# Designing a minibinder for a HicB antitoxin

The target is a HicB family antitoxin from a type II toxin-antitoxin system of Pelistega suis, or possibly one domain of it.

Target sequence: MDILKYRGYEAKIRYSAEDEGLVGEILYINDVIHFFGKNHQEVLLAFHEAVDSYLALCEERGESPNRPFKGSFNIRISPELHKELIRKADHLNISLNQMIASALEQFISHGKH

Starting minibinder: GKFREIFRLKRKLKEVKNEEELEKVIEELREFLRKLPPEERKPLLNYLRLYSAQIDKDEDFFMAYVKEQIEKLIKEFE

The predicted pose of the binder on its target:
């Protein structure tokens, strides 16, 4: 799997027989941004241009660019789960955020054994 | 395939020299967008937004017109 990296962004590329070239997609952002090149060198340049243009668009609109892996995101959970998480965080004398972060770290770590 | 066609249309759009050529490319883009299922239009619309952001409208009144026409096309499909 080919992952390209540039200015904190990642992209994957694939060969497309229909397009006779490489199609790329920027990962882990809220927009759908594709780019294209006939070979690896061209698709890498297209990736850099796509990232640079995306940042320019954000600046023009006065918007904060999405950054992959900033560690902050929104979720929506049931009111009952929310209440139980608050109670457990209080019992452990830690913040809700700290408790959830630890639980997620444990979940991710279980797959390594 | 559609990514090569999007790439071709991007080049044509960058090469327009006057209002007549621009109108032809805008119509080509419109027809291409109409033939795409709505869920497949986003990559081209995003390209048009990115290209429009690169245009310095203060440098040239024709380029300001180009930017305006691209933005109108995008709104047509939002």
């Amino acid at each position: 799997m080919d992952i390209l990296k540039y200015r904190g962004y990642e992209a994957k590329i694939r060969y497309s027989a229909e397009d006779e070239g490489l199609v790329g997609e920027i990962l882990y952002i809220n927009d759908v941004i594709h780019f294209f090149g006939k070979n690896h060198q061209e698709v890498l340049l297209a990736f850099h241009e796509a990232v640079d243009s995306y940042l320019a668009l954000c600046e023009e609109r006065g918007e904060s660019p999405n950054r992959p892996f900033k560690g902050s995101f929104n979720i929506r959970i049931s009111p009952e789960l929310h209440k139980e998480l608050i109670r457990k965080a209080d019992h452990l004398n830690i913040s809700l955020n700290q408790m959830i972060a630890s639980a997620l770290e444990q979940f991710i770590s279980h797959g390594k054994h | 395939g559609k990514f090569r066609e999007i790439f071709r249309l991007k080049r044509k759009l960058k090469e327009v020299k006057n209002e007549e050529e621009l109108e032809k490319v805008i119509e080509e883009l419109r027809e291409f967008l109409r033939k795409l299922p709505p869920e497949e239009r986003k990559p081209l619309l995003n390209y048009l937004r990115l290209y429009s952001a690169q245009i310095d409208k203060d440098e040239d009144f024709f380029m300001a017109y180009v930017k305006e026409q691209i933005e109108k096309l995008i709104k047509e499909f939002e």

Every structure and binding effect described here is computed rather than measured.

## Helix 1 and the target's strands

Step 1. What does Phe3→Leu do? The binder's Phe3, in helix 1, rests against the target's Asp19, Val23 and His34.

Result: The variant is predicted to bind more weakly, and the starting design remains the incumbent, the best so far. Its placement is too uncertain to read contacts from, but leucine may be too small to stand in for the ring.

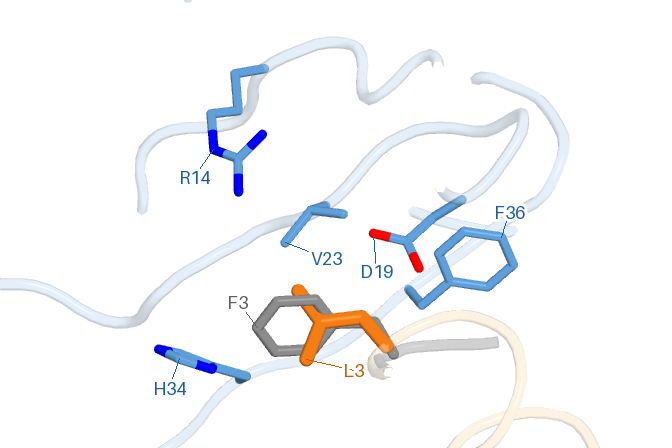
Phe3→Leu near the target's Asp19, Val23 and His34, with the old side chain gray, the new one orange and target residues blue. Dashes in these pictures mark polar contacts in a single prediction; the description keeps to bonds found in a majority of the models.

Step 2. How about Arg4→Gln? Arg4 lies against the target's Asp19 and hydrogen-bonds to the backbone of Asp19 and Glu20.

Result: Predicted binding is about the same, so arginine stays. Glutamine loses those bonds but keeps the one from its own backbone to Asp19, suggesting that the arginine side chain is dispensable.

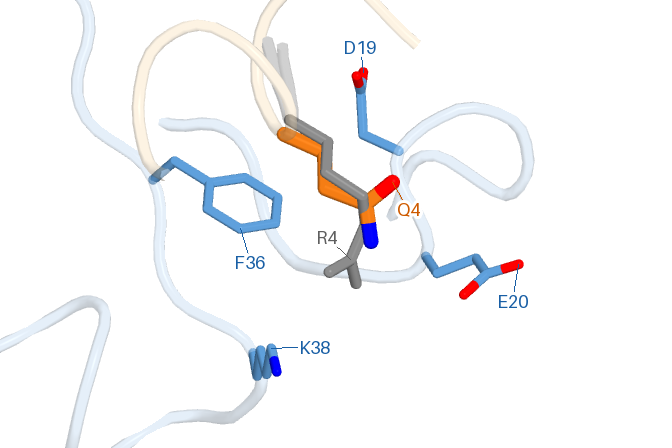
Arg4→Gln beside the target's Asp19 and Glu20.

Step 3. What follows from Phe7→Trp? One turn along from Phe3, this ring leans on the target's Phe36.

Result: The replacement is predicted to boost binding and joins the incumbent. Tryptophan touches both Phe36 and the target's Lys38, so its broader ring probably covers more surface.

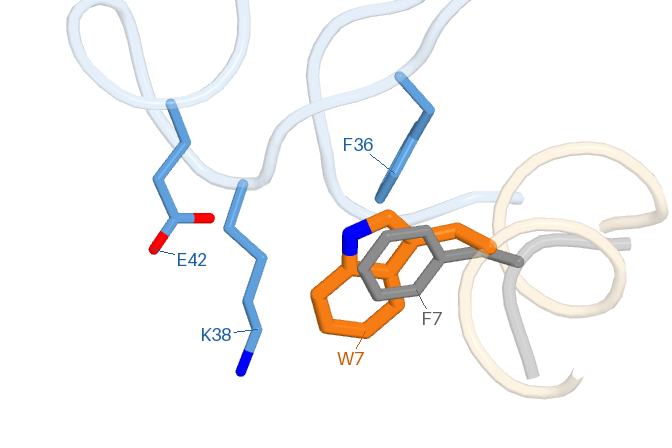
Phe7→Trp with the target's Phe36, Lys38 and Glu42.

Step 4. Does Lys2→Arg matter? Lys2 meets the target's Asp19 through a backbone hydrogen bond.

Result: Computed binding hardly moves, and the incumbent stands. Arginine makes the same bond, as expected for a contact that needs no particular side chain.

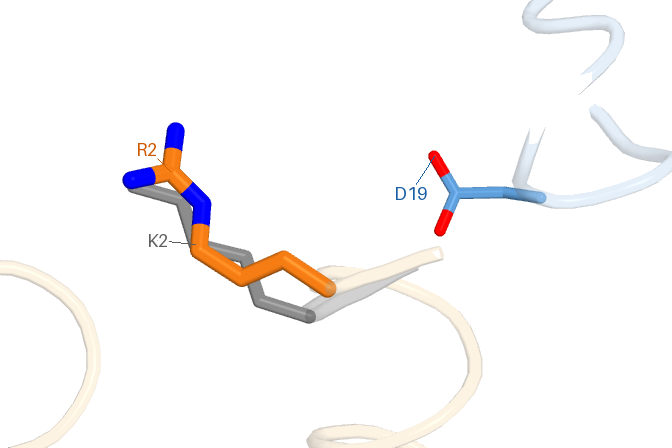
Lys2→Arg next to the target's Asp19.

## Helix 3 and the target's helical face

Step 5. What happens with Gln54→Lys? Gln54, in the binder's helix 3, touches and hydrogen-bonds to the target's Glu49 and Ser53.

Result: No real change in binding is predicted, and glutamine stays. Lysine retains only a contact with Ser53, which suggests that the hydrogen bonds add little.

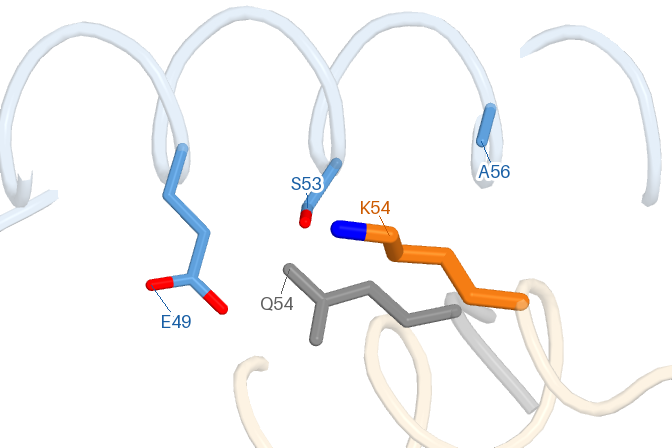
Gln54→Lys near the target's Glu49, Ser53 and Ala56.

Step 6. What is the effect of Leu50→Ser? Leu50 nestles against the target's Ser53, Tyr54 and Leu57.

Result: The replacement is computed to be neutral and is not kept. Serine gives up Tyr54 and Leu57 but hydrogen-bonds to the backbone of Ser53, perhaps offsetting the lost hydrophobic contact.

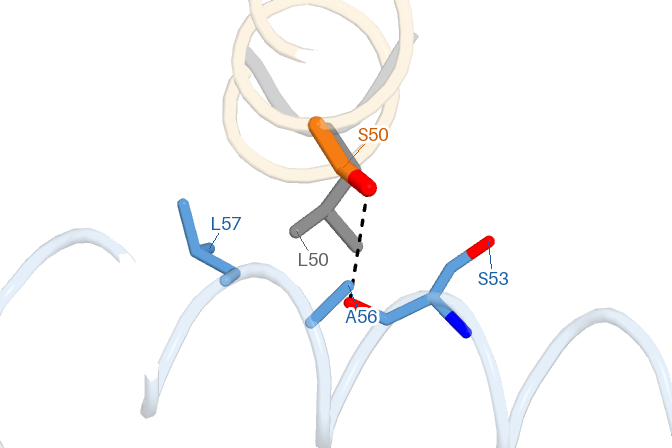
Leu50→Ser with the target's Ser53, Ala56 and Leu57, the old binder laid onto the new pose.

Step 7. And Leu50→Lys, facing the same three target residues?

Result: Lysine is predicted to diminish binding, so leucine remains. The model cannot place this variant reliably. Since serine is tolerated, the likely trouble is a long, charged side chain on a largely hydrophobic patch.

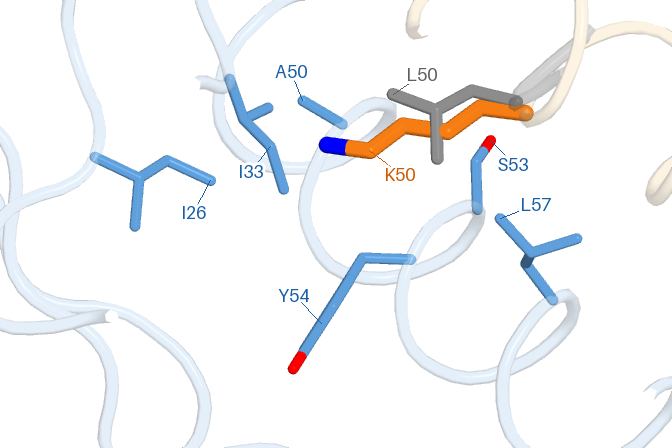
Leu50→Lys near the target's Ser53, Tyr54 and Leu57, the variant laid onto the earlier design's pose.

## The aromatic pair in helix 1

Step 8. What does Phe3→Trp do where phenylalanine meets the target's Asp19, Val23 and His34?

Result: This design is predicted to bind more tightly and becomes the incumbent. Tryptophan holds those contacts and extends to Phe36. A larger ring plausibly suits this stretch of strand, even though the binder's Lys14 and Gln54 lose polar bonds to the target's Glu49.

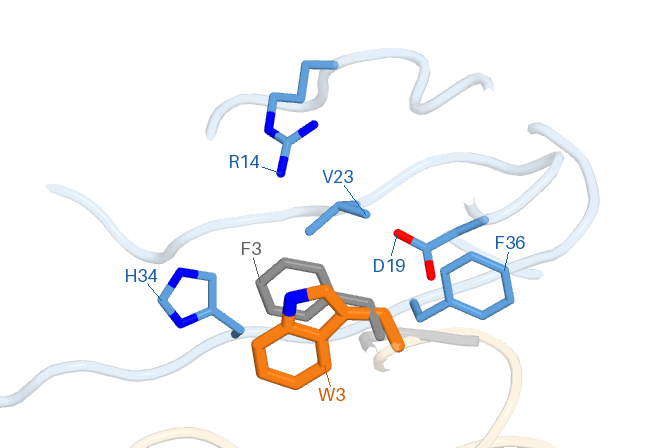
Phe3→Trp against the target's Asp19, Val23, His34 and Phe36.

Step 9. What comes of Trp3→Phe + Trp7→Phe + Lys24→Arg + Leu36→Asn? Both tryptophans touch the target's Phe36, with Trp7 also reaching Lys38. The binder's Lys24, in helix 2, and Leu36, in a loop, have no lasting target contact.

Result: The combination is computed to be unfavorable and is dropped. Phe3 touches the same residues as Trp3, Phe7 loses Lys38, and the other two still make no steady contact. Smaller rings are a plausible cause given steps 3 and 8, but the four effects cannot be separated.

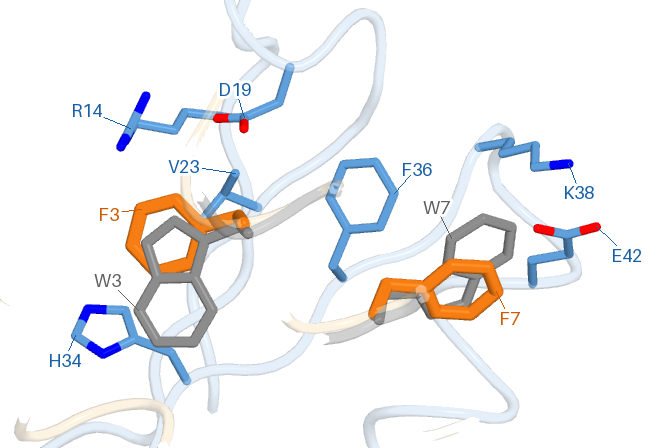
Trp3→Phe and Trp7→Phe with the target's Val23, His34, Phe36 and Lys38.

## Across helices 1 and 3

Step 10. How does Gln54→Lys fare with Trp3 in place? Gln54 now touches and hydrogen-bonds to the target's Ser53 alone.

Result: This time tighter binding is predicted, and Lys54 is carried forward. It only grazes Glu49 and Ser53, so contacts do not explain the gain. The contrast with step 5 shows that a replacement's computed effect can depend on the surrounding design.

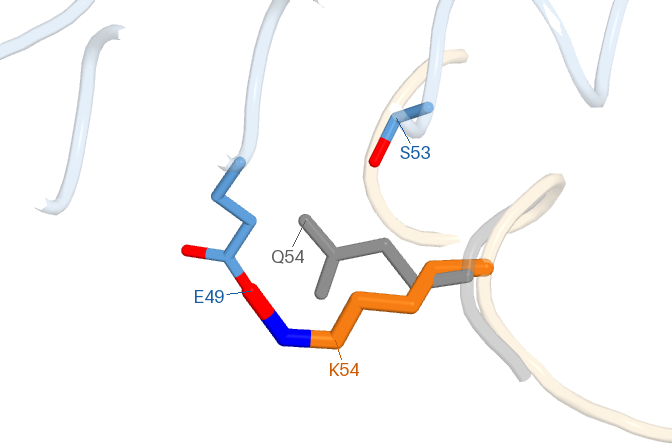
Gln54→Lys near the target's Glu49 and Ser53.

Step 11. What about Lys2→Arg + Trp7→Tyr + Leu44→Tyr + Tyr47→Val? Lys2 bonds through its backbone to the target's Asp19, and Trp7 touches Phe36 and Lys38. In helix 3, Leu44 has no steady target contact, while Tyr47 brushes His34 and Phe35.

Result: Together they are predicted to boost binding, and all four enter the incumbent. Tyr7 lies on Phe35 and Phe36, Arg2 keeps the backbone bond, Tyr44 makes no lasting contact and Val47 skims His34. The binder's Lys10 gains a salt bridge to the target's Glu49, and its Asn46 a hydrogen bond to Asp31. The fit may have shifted as a whole, and no single replacement can be credited.

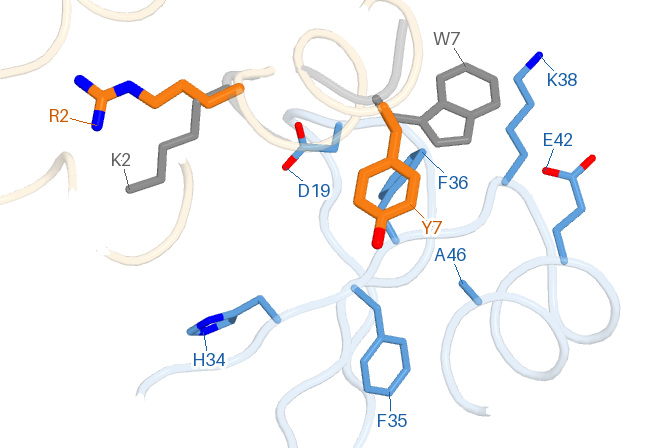
Trp7→Tyr and Lys2→Arg with the target's Asp19, Phe35, Phe36 and Lys38.

Step 12. What does Arg49→Glu do? The binder's Arg49, in helix 3, sits close to the target's Arg61, which is also positive.

Result: Binding is predicted to be weaker, so arginine stays. Glutamate forms a salt bridge with Arg61 and touches Leu57, while the binder's Asn46 loses its bond to Asp31. That bond also disappears harmlessly in step 4, leaving the decline unexplained.

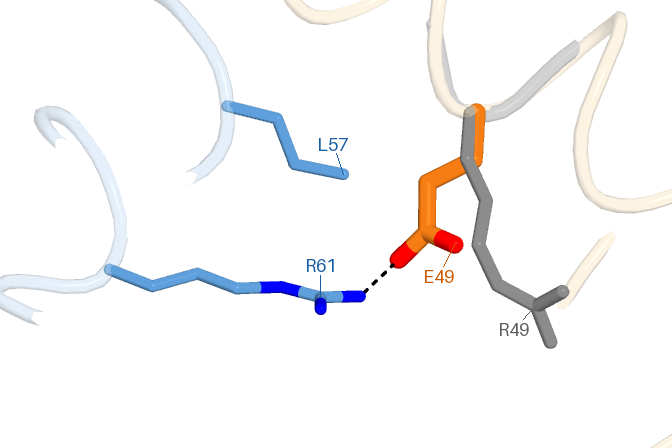
Arg49→Glu beside the target's Leu57 and Arg61.

Step 13. Does Tyr7→Phe make a difference where tyrosine rests on the target's Phe35 and Phe36?

Result: The two are predicted to bind about equally, and tyrosine is retained. Phenylalanine touches the same pair, implying that the ring matters more than the hydroxyl.

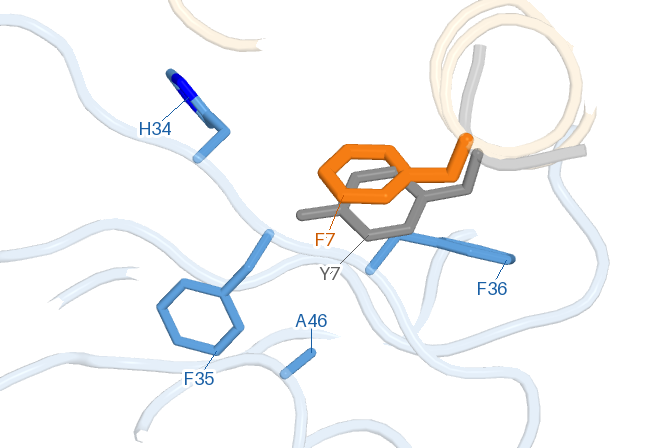
Tyr7→Phe against the target's Phe35 and Phe36.

Step 14. What follows from Lys54→Glu? In this incumbent, Lys54 forms a salt bridge with the target's Glu49 and touches Ser53.

Result: The charge reversal is computed to be neutral, and lysine remains. Glutamate sits near the like-charged Glu49 but hydrogen-bonds to Ser53. Either that compensates or the salt bridge is worth little.

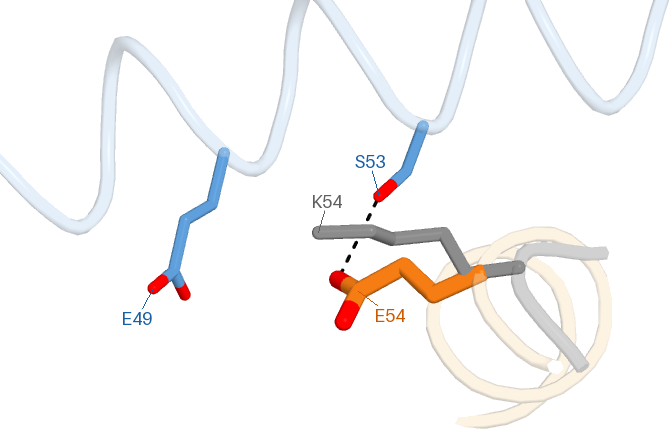
Lys54→Glu near the target's Glu49 and Ser53.

Step 15. How about Trp3→Val? The tryptophan spans the target's Asp19, Val23, His34 and Phe36.

Result: Valine is predicted to diminish binding and is set aside. It keeps the backbone bond to Asp19 but lies against only Val23. As with leucine, the side chain seems too small for the site.

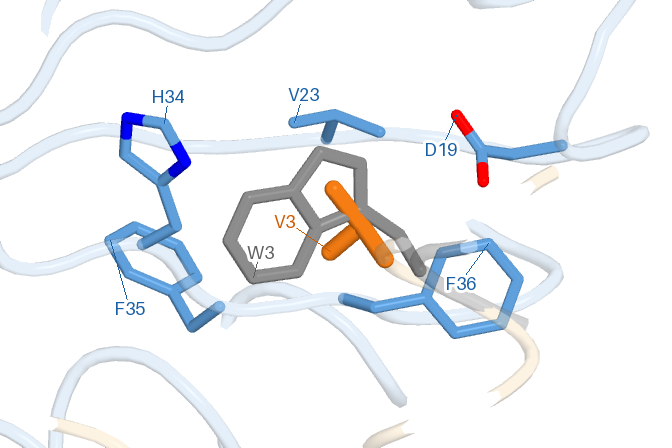
Trp3→Val with the target's Asp19, Val23, His34 and Phe36.

## Contacts from helices 4, 1 and 3

Step 16. What is the effect of Lys67→Tyr? Lys67, in the binder's helix 4, forms a salt bridge with the target's Glu60.

Result: Predicted binding holds level, and the incumbent is unchanged. Tyrosine hydrogen-bonds to Glu60 while the binder's Lys57 picks up a salt bridge to it, which may cover the loss.

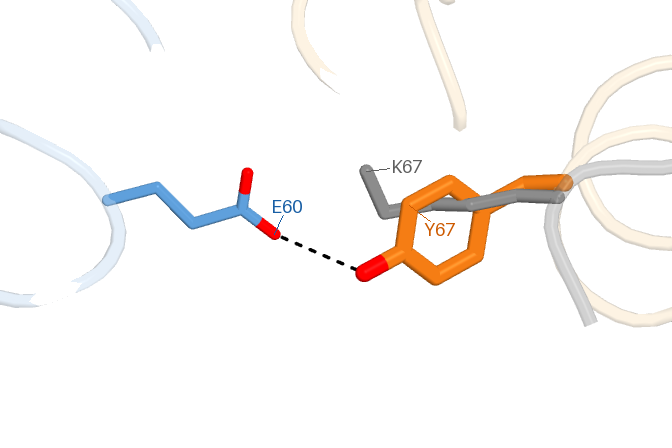
Lys67→Tyr beside the target's Glu60.

Step 17. What happens with Tyr7→Arg, at the ring that meets the target's Phe35 and Phe36?

Result: This variant is predicted to bind far more weakly, so tyrosine stays. Arginine still touches Phe36 and forms a salt bridge with Glu42, but it loses Phe35 and brings positive charge near Lys38. The ion pair apparently cannot repay the missing ring and the repulsion.

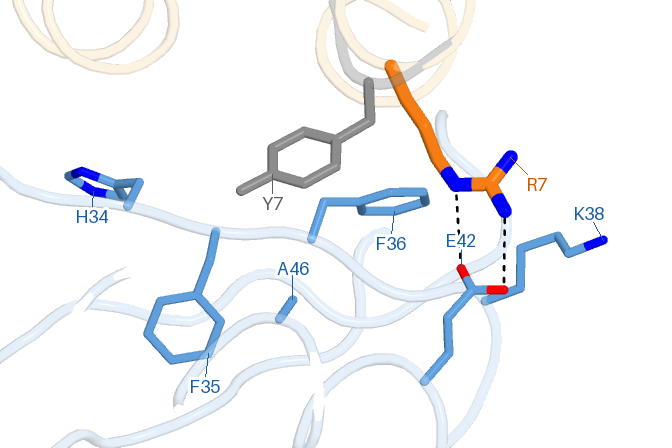
Tyr7→Arg among the target's Phe35, Phe36, Lys38 and Glu42.

Step 18. Does Asn46→Thr matter? Asn46, in helix 3, hydrogen-bonds to the target's Asp31 and the backbone of Val32, both in a loop.

Result: The computed effect is negligible, and asparagine is kept. Threonine makes only glancing contact with Val32 and Ile33, so those bonds appear optional.

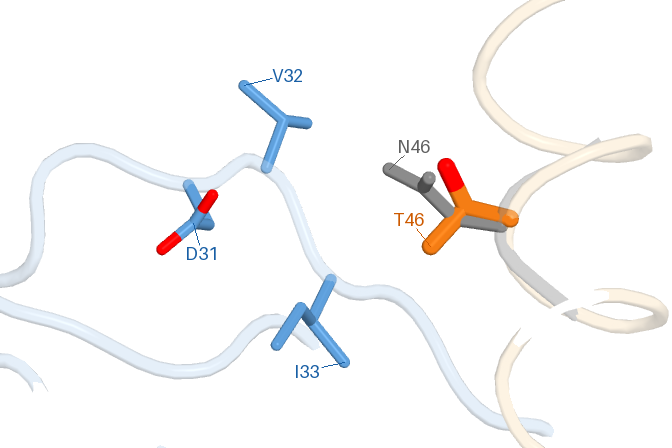
Asn46→Thr near the target's Asp31, Val32 and Ile33.

Step 19. What does Ala53→Val do? The binder's Ala53, in helix 3, sits against the target's Ala56 and Leu57.

Result: Binding is predicted to stay much the same, and alanine remains. Valine also reaches the target's Ser53 and Glu60, but added contact with these polar residues seems to bring little.

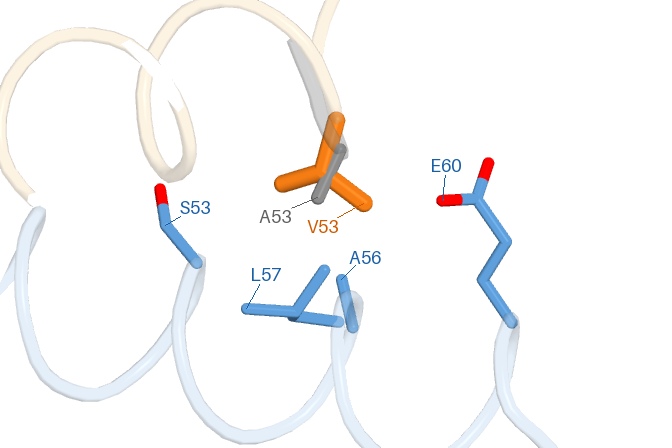
Ala53→Val with the target's Ser53, Ala56, Leu57 and Glu60.

## What this target wants

The best design is the incumbent from step 11, predicted to bind far more tightly than the start, with a confidently modelled interface. It carries Lys2→Arg + Phe3→Trp + Phe7→Tyr + Leu44→Tyr + Tyr47→Val + Gln54→Lys.

Final minibinder: GRWREIYRLKRKLKEVKNEEELEKVIEELREFLRKLPPEERKPYLNVLRLYSAKIDKDEDFFMAYVKEQIEKLIKEFE

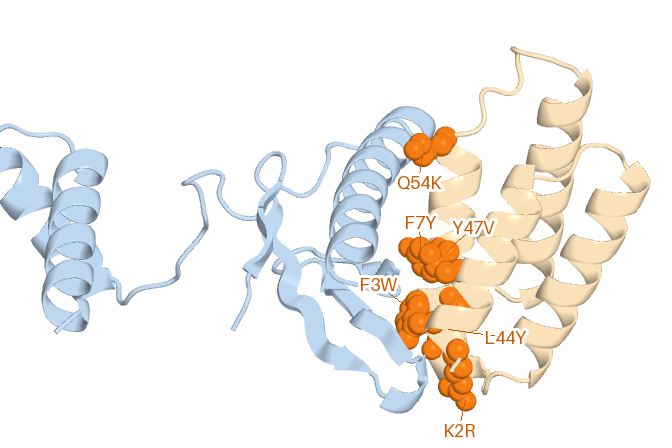
The final complex, with the target pale blue, the binder pale orange and side chains that differ from the start as orange spheres.

The predictions favor two aromatic side chains on the binder's helix 1. Position 3 does best with tryptophan, spanning the target's Asp19, Val23, His34 and Phe36, and poorly with leucine or valine. Position 7 needs a ring against Phe36: tryptophan beats phenylalanine early on, tyrosine and phenylalanine tie later, and arginine is the one to avoid.

On helix 3, the predictions accept leucine or serine at position 50 but disfavor lysine there, and they prefer arginine to glutamate at position 49. Lysine at position 54 helps in one setting, though its charge seems inessential. Positions 2, 4, 46, 53 and 67 tolerate the alternatives tried. Overall, the predictions favor aromatic coverage of the target's strands, while a new salt bridge is no guarantee of tighter computed binding.